# Reading a minibinder interface on a DUF3768 protein

The target is a bacterial DUF3768 domain-containing protein. Its binding site combines an exposed strand, neighboring helices bearing hydrophobic side chains, and an acidic loop.

Target sequence: MTNTKAARIAELNDQFRRSGQGGRIFLTRGIMSLPSYQMLKVIDAVRSFEAFTPDNDPHGEHDFGSFVQDGKKIFWKIDYYQPNIDGELDIDGLGSEDPSDPEQTIRALTIMLAEEY

Starting 75-residue minibinder: SMKEAVERITKKAKEHYEEVEVEYDIPKKGKPVVRVDVKPYGPDPMINIYDTLALIVQDVIGLKANLYVELKKDN

Computed backbone of the complex, before any changes:
Amino acid sequence: MTNTKAARIAELNDQFRRSGQGGRIFLTRGIMSLPSYQMLKVIDAVRSFEAFTPDNDPHGEHDFGSFVQDGKKIFWKIDYYQPNIDGELDIDGLGSEDPSDPEQTIRALTIMLAEEY
Amino acid sequence: SMKEAVERITKKAKEHYEEVEVEYDIPKKGKPVVRVDVKPYGPDPMINIYDTLALIVQDVIGLKANLYVELKKDN
């Protein structure tokens, strides 16, 4: 079954993470504090991340990952929000009821140091 | 000041993009964030847009702030 809900979610998450389109990207203070060349390598490593396993991604949604870059452990994750009344992201707002439906979901990718998680 | 930082980020980002909006936002429950919305002149790769904006914000603020980036949808 290539079109399960989890597979659909993973496809949307991968498309967003790789392209940057269809969502919002947050870089935490820890990431913004890195030397610029390290910060850019972290962002690129998130875009190219493919190291999902049943242990680290048990639901197959591709919504979280971790890796080491330049001696620092990095976490990234995708969260799902309901659009507010203006169609915009409210980080204090409610989560999406159905992340497989892009029409009711705003994706937010956060890249952070592991200690910020 | 953060007003001066927002103006400098806007000026630098306008060297690269057609429309630029920059805000410094203090959410009720969250940490301060610099929010940057841009409209590119043409079909720029999204990868380059985020890299460029991250570098501009990092250079101007010199502060450890969260960065929130959104592309304008009306292109």
């Amino acid at each position: 079954m290539t079109n399960t809900k989890a597979a659909r979610i993973a496809e949307l998450n991968d498309q967003f993470r790789r392209s940057g389109q269809g969502g919002r990207i947050f870089l935490t203070r820890g990431i913004m504090s890195l030397p610029s060349y390290q910060m850019l390598k972290v962002i690129d490593a998130v875009r190219s991340f493919e190291a999902f396993t049943p242990d680290n991604d048990p639901h197959g949604e591709h919504d979280f990952g971790s890796f080491v870059q330049d001696g620092k452990k990095i976490f990234w994750k995708i969260d799902y929000y309901q659009p507010n009344i203006d169609g915009e992201l409210d980080i204090d707002g409610l989560g999406s009821e159905d992340p497989s439906d892009p029409e009711q979901t705003i994706r937010a990718l956060t890249i952070m140091l592991a200690e910020e998680y | 000041s953060m007003k001066e930082a927002v103006e400098r980020i806007t000026k630098k980002a306008k060297e690269h993009y057609e429309e630029v909006e920059v805000e410094y936002d203090i959410p009720k429950k969250g940490k301060p964030v610099v929010r940057v919305d841009v409209k590119p002149y043409g079909p720029d790769p999204m990868i380059n847009i985020y890299d460029t904006l991250a570098l501009i914000v990092q250079d101007v603020i010199g502060l450890k702030a969260n960065l929130y980036v959104e592309l304008k949808k009306d292109n």

The binder lays its second helix across the site and pairs its third strand with the backbone of target Ile25 and Leu27. Each variant is built on the incumbent, the best design so far, and compared with it. All structures and effects described here come from computation, with no experimental test behind them.

## The helix and its neighboring loops

What does Asp51Asn/Leu55Ile do to the binder's helix?

Prediction: It underperforms in silico. Asn51 gives up the salt bridge to target Arg47, Ile55 loses target Leu40, and binder Gln58 sheds several contacts. Either substitution could be responsible.

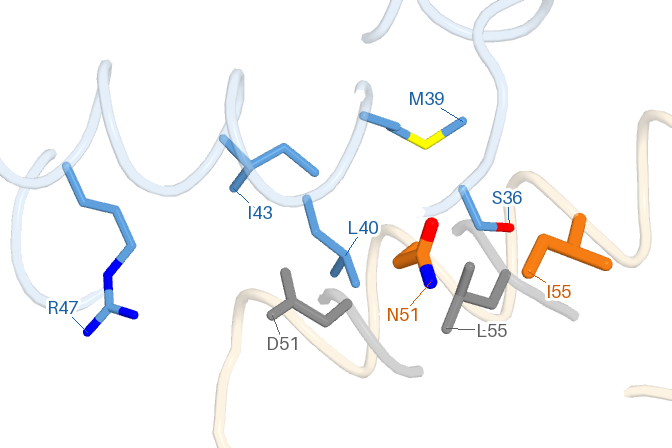
Asp51Asn/Leu55Ile, with old side chains in gray, new ones in orange, and target Ser36, Met39, Leu40, Ile43 and Arg47 in blue. Dashes in these pictures mark polar contacts in a single prediction; only those that persist from model to model count as bonds in the text.

How does Lys64Trp fare in the loop after the helix?

Prediction: A large loss. Lys64 rests against target Arg29 and Ser33, whereas the variant cannot be placed reliably. A rigid indole may not fit where flexible lysine does.

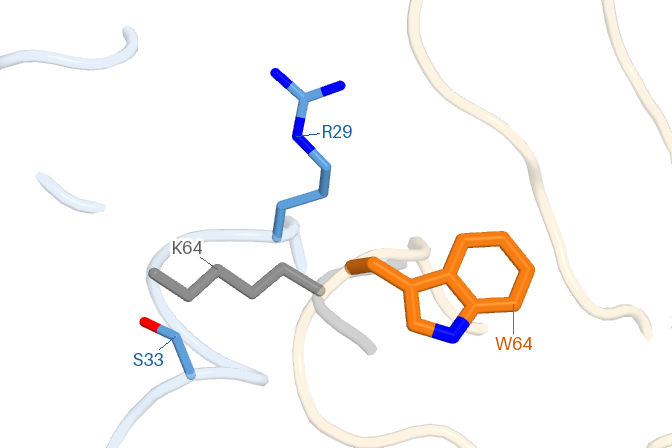
Lys64Trp, overlaid on the incumbent's pose, beside target Arg29 and Ser33.

What about Lys29Ala/Ala54Leu, in a loop and the helix?

Prediction: The pair is expected to hurt badly. Lys29 touches target Asp92 and Ala54 sits against target Met39, but no convincing complex forms once both change. Crowding beneath the helix is one possible cause.

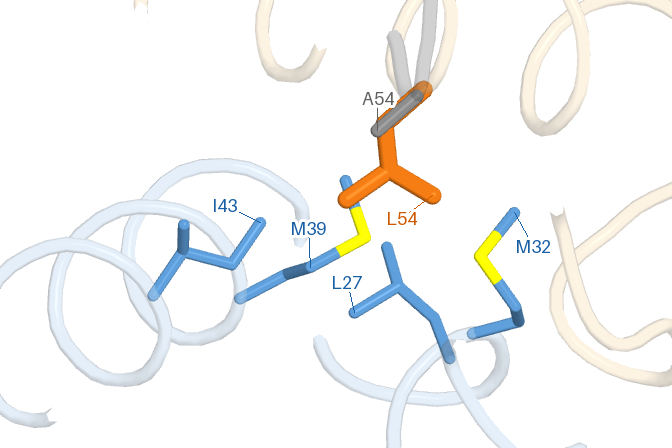
Ala54Leu, overlaid on the incumbent's pose, among target Leu27, Met32, Met39 and Ile43.

What happens with Ile47Trp, early in the helix?

Prediction: It far outperforms the start in silico and becomes the incumbent. Ile47 contacts only target Arg47. Trp47 also packs against target Ser19, Gly20, Ile25, Ile43 and Leu109, and hydrogen-bonds to the backbone of Arg17 and Arg18. With its broad face and polar NH, the indole seems to fill a pocket that isoleucine leaves empty.

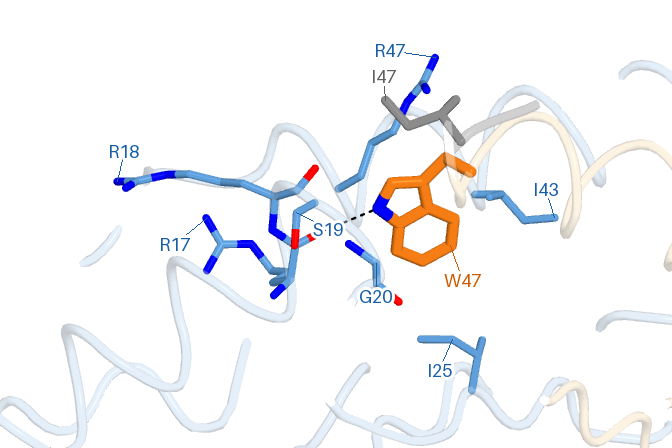
Ile47Trp with target Arg17, Arg18, Ser19, Gly20, Ile25, Ile43 and Arg47.

How does the helix respond to Met46Arg/Ala54Glu?

Prediction: A severe loss, with no dependable bound arrangement. Met46 lies on target Gly20 and Gln21, and Ala54 on target Met39. Burying charge at either spot could be costly.

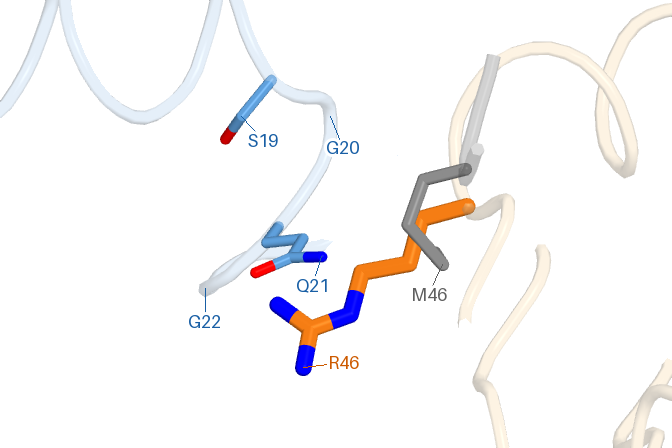
Met46Arg, overlaid on the incumbent's pose, near target Ser19, Gly20, Gln21 and Gly22.

## The helix face and the paired strand

What follows from Tyr50Met/Tyr68Glu, spanning helix and strand?

Prediction: The pair is tolerated, and the incumbent stays. Met50 keeps target Ile25 and trades a hydrogen bond to the Gly20 backbone for contact with Leu27. Glu68 loses tyrosine's hold on target Arg24 and Leu89 and only grazes Phe26. Neither tyrosine appears essential.

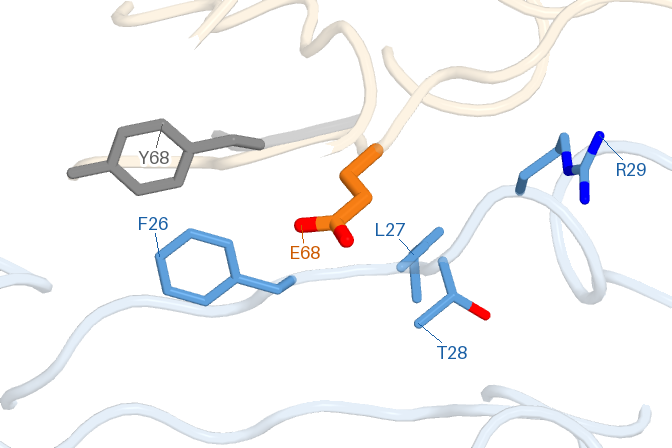
Tyr68Glu near target Phe26, Leu27, Thr28 and Arg29, with the old binder overlaid on the new pose.

Where does Pro27Asn/Gln58Phe land?

Prediction: It is highly damaging, leaving the binder's placement uncertain. Loop residue Pro27 touches target Ile91, while helical Gln58 hydrogen-bonds to target Ser36 and the backbone of Met32 and Leu34. A phenyl ring cannot make those bonds, though its effect is not isolated.

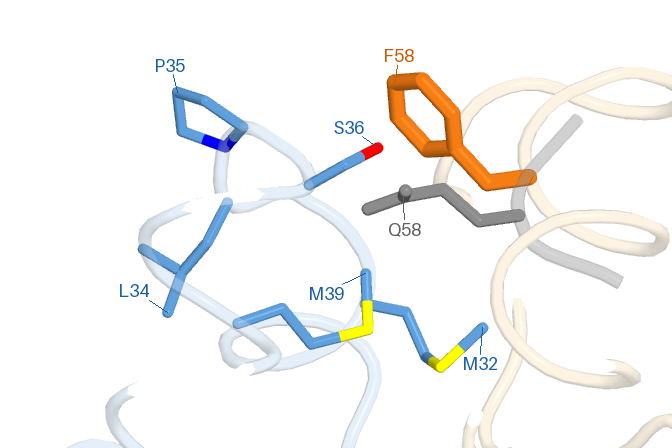
Gln58Phe beside target Met32, Leu34, Pro35, Ser36 and Met39.

What does Tyr50Arg do on its own?

Prediction: It underperforms heavily in silico. Arg50 retains target Ile25 and the Gly20 hydrogen bond, even adding one to the Gly23 backbone, so contacts do not explain the result. Charge may be unwelcome beside this hydrophobic patch.

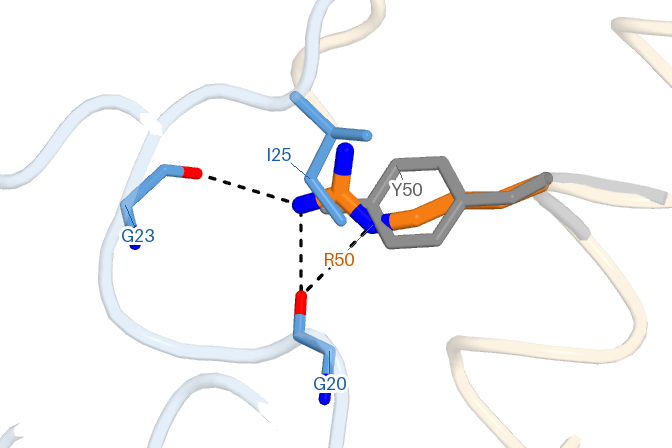
Tyr50Arg with target Gly20, Gly23 and Ile25.

## Around the target's helices and acidic loop

How does Leu63Gly play out, just past the binder's helix?

Prediction: A large gain, and it is carried forward. Leu63 leans on target Ser33, while Gly63 merely brushes Arg29, Met32 and Ser33. No added packing accounts for this; glycine may let the loop turn with less strain.

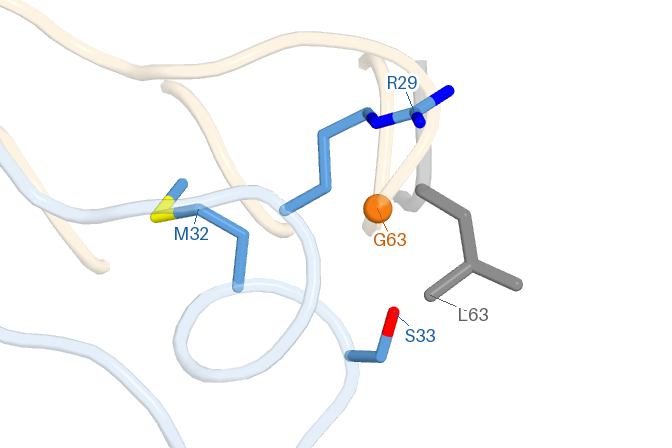
Leu63Gly near target Arg29, Met32 and Ser33.

What is the effect of Ala54Leu alone?

Prediction: It is expected to hurt greatly. Leucine exchanges target Met39 for Leu27 and Ile43, while binder Leu55 loses target Met39 and binder Leu67 stops packing against target Leu27. The larger side chain probably wedges apart a close fit.

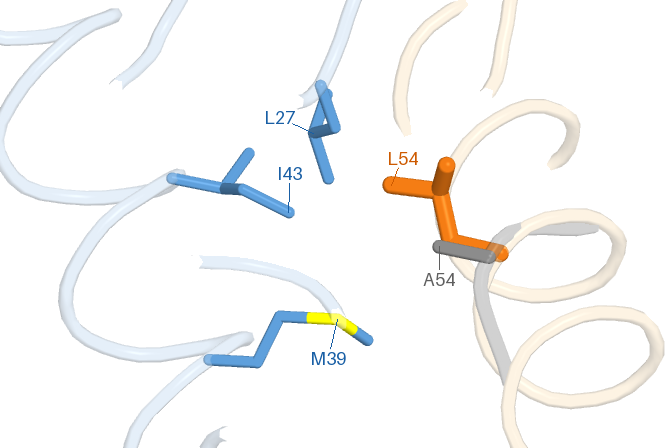
Ala54Leu among target Leu27, Met39 and Ile43.

How does Lys28His/Leu55Phe compare?

Prediction: A loss. His28 keeps little of lysine's contact with target Asp92 and drops the backbone hydrogen bond. Phe55 meets target Ser36 in place of Met39 and Leu40, plausibly a poorer partner for a hydrophobic ring. Both changes may contribute.

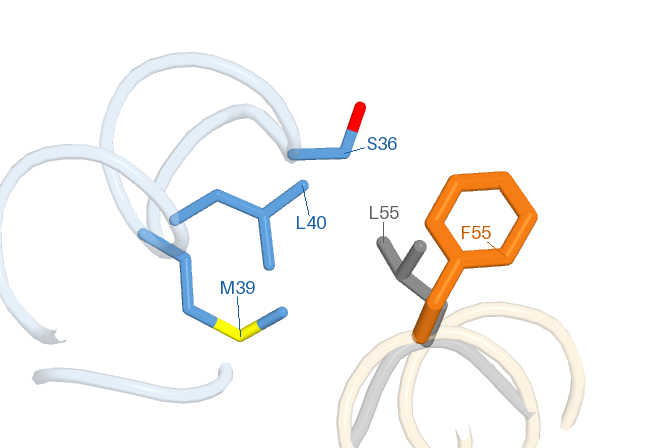
Leu55Phe with target Ser36, Met39 and Leu40.

What does Pro27Asp do opposite the acidic loop?

Prediction: It is neutral and is not kept. Contact with target Ile91 disappears, as do the backbone hydrogen bonds from binder Lys28 and Lys29 to target Asp92. A new bond from binder Gly63 to target Arg29 may compensate.

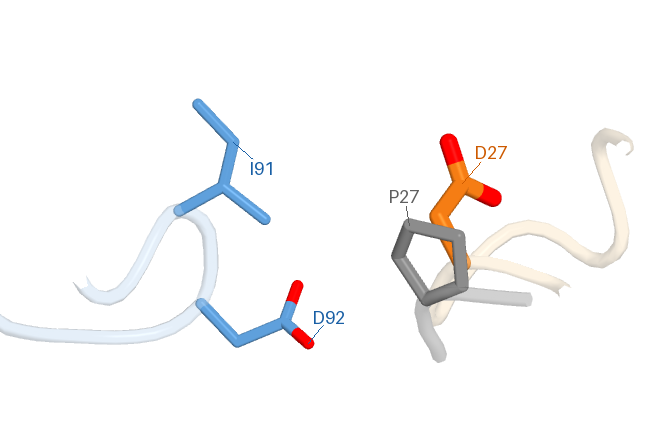
Pro27Asp near target Ile91 and Asp92.

## The hydrophobic center

What comes of Lys28Asn/Leu67Val?

Prediction: This variant underperforms in silico. Asn28 preserves the contacts with target Asp92. Val67 maintains strand pairing and touches target Met32 but no longer packs against Leu27, which suggests that valine is too short.

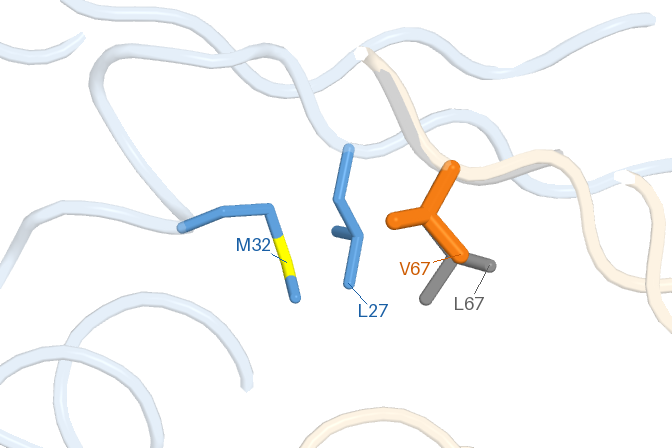
Leu67Val beside target Leu27 and Met32.

And Ala54Met/Leu55Trp, side by side in the helix?

Prediction: Together they are strongly damaging. Met54 adds target Leu27 and Ile43 to its Met39 contact, but Trp55 leaves target Met39 and Leu40 for Ser36. Binder Asp51 also loses Leu40, as though the bulk unseats the helix.

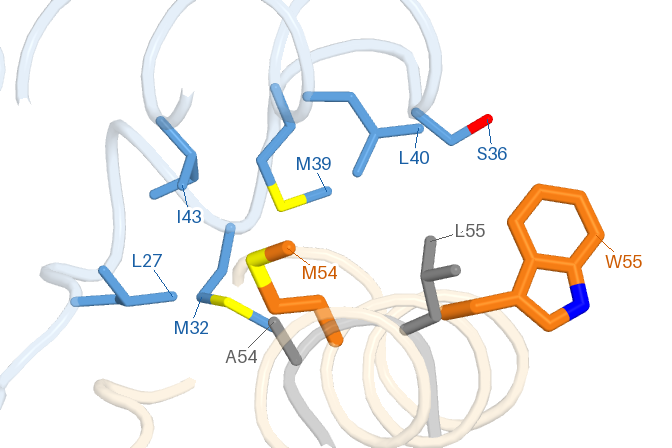
Ala54Met/Leu55Trp among target Leu27, Met32, Ser36, Met39, Leu40 and Ile43.

How does Tyr50Val/Tyr68Leu fare?

Prediction: The pair is advantageous, and both join the incumbent. Val50 keeps target Ile25 and Leu68 keeps target Arg24 and Phe26, though both tyrosine hydrogen bonds go. Binder Lys73 gains a bond to the backbone of target Gly87. Compact hydrophobic residues may settle more easily here, but neither can take sole credit.

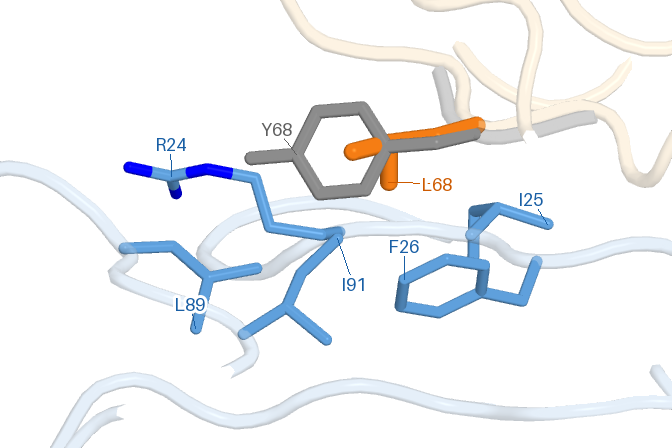
Tyr68Leu with target Arg24, Ile25, Phe26, Leu89 and Ile91.

## The rim of the interface

What does Pro27Ile change?

Prediction: Little, so proline stays. Isoleucine also rests on target Ile91. Binder Lys29 loses its backbone hydrogen bond to target Asp92, while binder Gly63 gains one to target Arg29, perhaps an even trade.

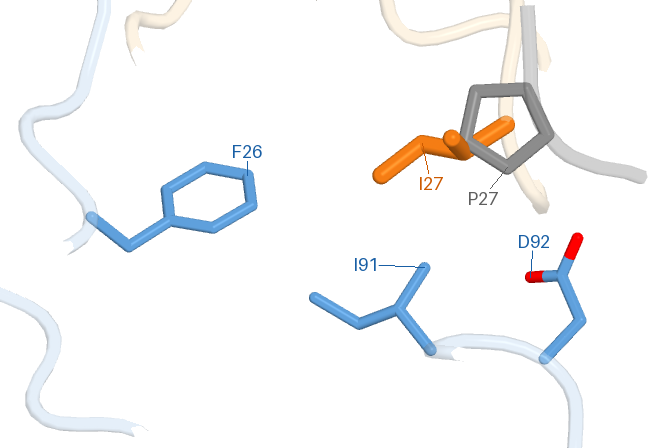
Pro27Ile near target Phe26, Ile91 and Asp92.

What about Gln58Arg, late in the helix?

Prediction: It is tolerated without displacing the incumbent. Arginine lies along target Met32, Pro35, Ser36 and Met39, keeping the hydrogen bond to the Leu34 backbone but losing that to Met32. Another flexible donor seems able to stand in for glutamine.

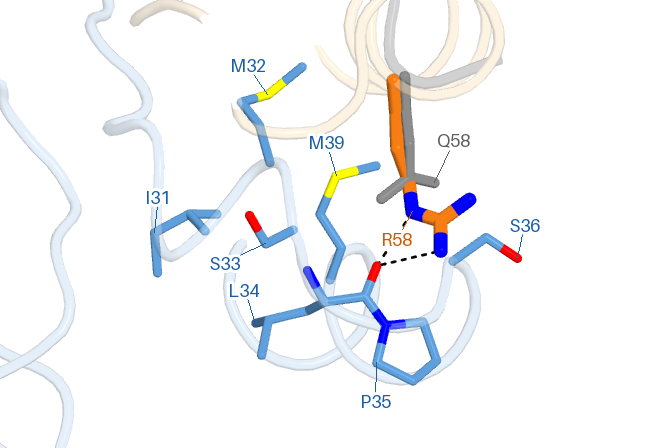
Gln58Arg with target Met32, Leu34, Pro35, Ser36 and Met39.

How does the loop take Lys29Arg?

Prediction: No appreciable change, and lysine remains. The backbone hydrogen bond to target Asp92 gives way to a glancing contact, suggesting that this bond matters little.

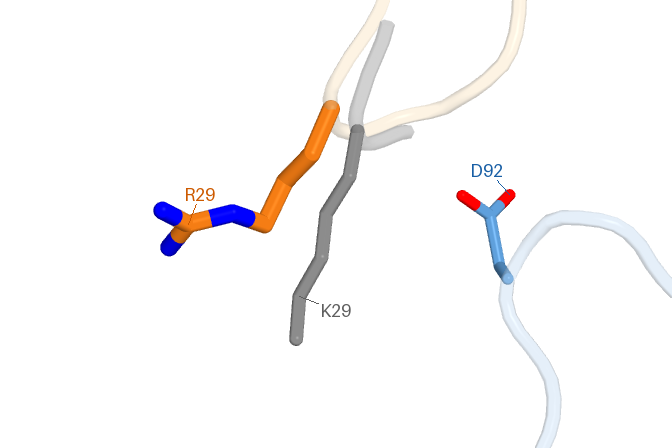
Binder Lys29Arg beside target Asp92.

What results from Lys31Arg/Lys72Ile, both in loops?

Prediction: The variant matches the incumbent in silico and is not adopted. Arg31 still puts positive charge against target Arg29, and position 72 makes no lasting target contact with either side chain.

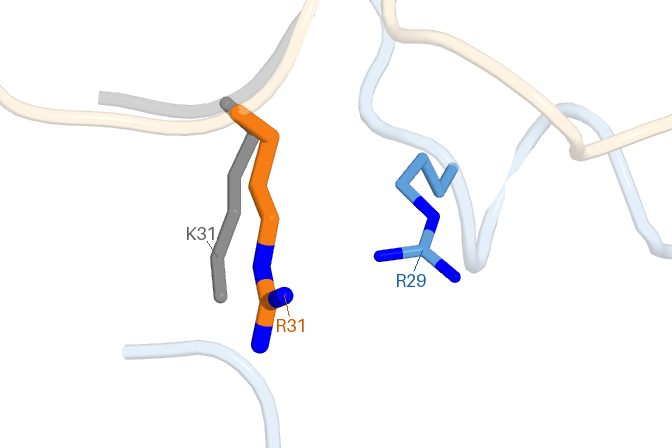
Binder Lys31Arg beside target Arg29.

## The whole interface

The best design carries Ile47Trp/Tyr50Val/Leu63Gly/Tyr68Leu. It far outperforms the start in silico, with a confidently modelled interface.

Final sequence: SMKEAVERITKKAKEHYEEVEVEYDIPKKGKPVVRVDVKPYGPDPMWNIVDTLALIVQDVIGGKANLLVELKKDN

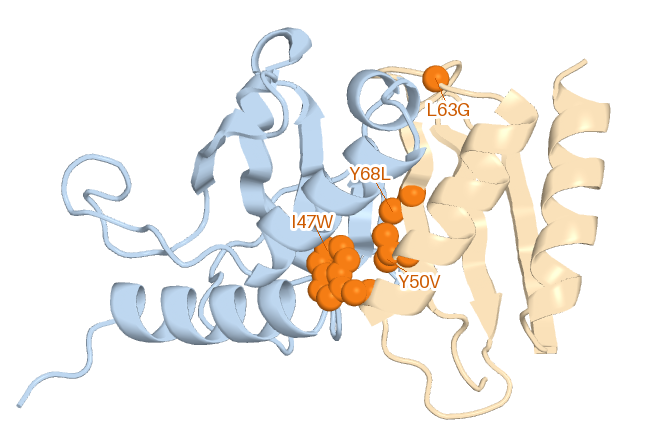
The final complex, with the target in pale blue, the binder in pale orange, and side chains that differ from the start as orange spheres.

The predictions favor a binder anchored by tryptophan at 47, with glycine at 63 and a strand whose Leu67 and Val69 pair with target Leu27 and Ile25. They prefer valine at 50 and leucine at 68, taken together. The helix does best with tiny alanine at 54 and, on the evidence of paired substitutions, with Asp51 and Leu55 against target Leu40. Position 58 accepts a flexible hydrogen-bond donor, glutamine or arginine, while rim positions 27, 29 and 31 allow some variation.

The clearest things to avoid are bulk at 54, arginine at 50 and tryptophan at 64. Paired substitutions also argue against aromatic rings at 55 or 58 and a shorter side chain at 67.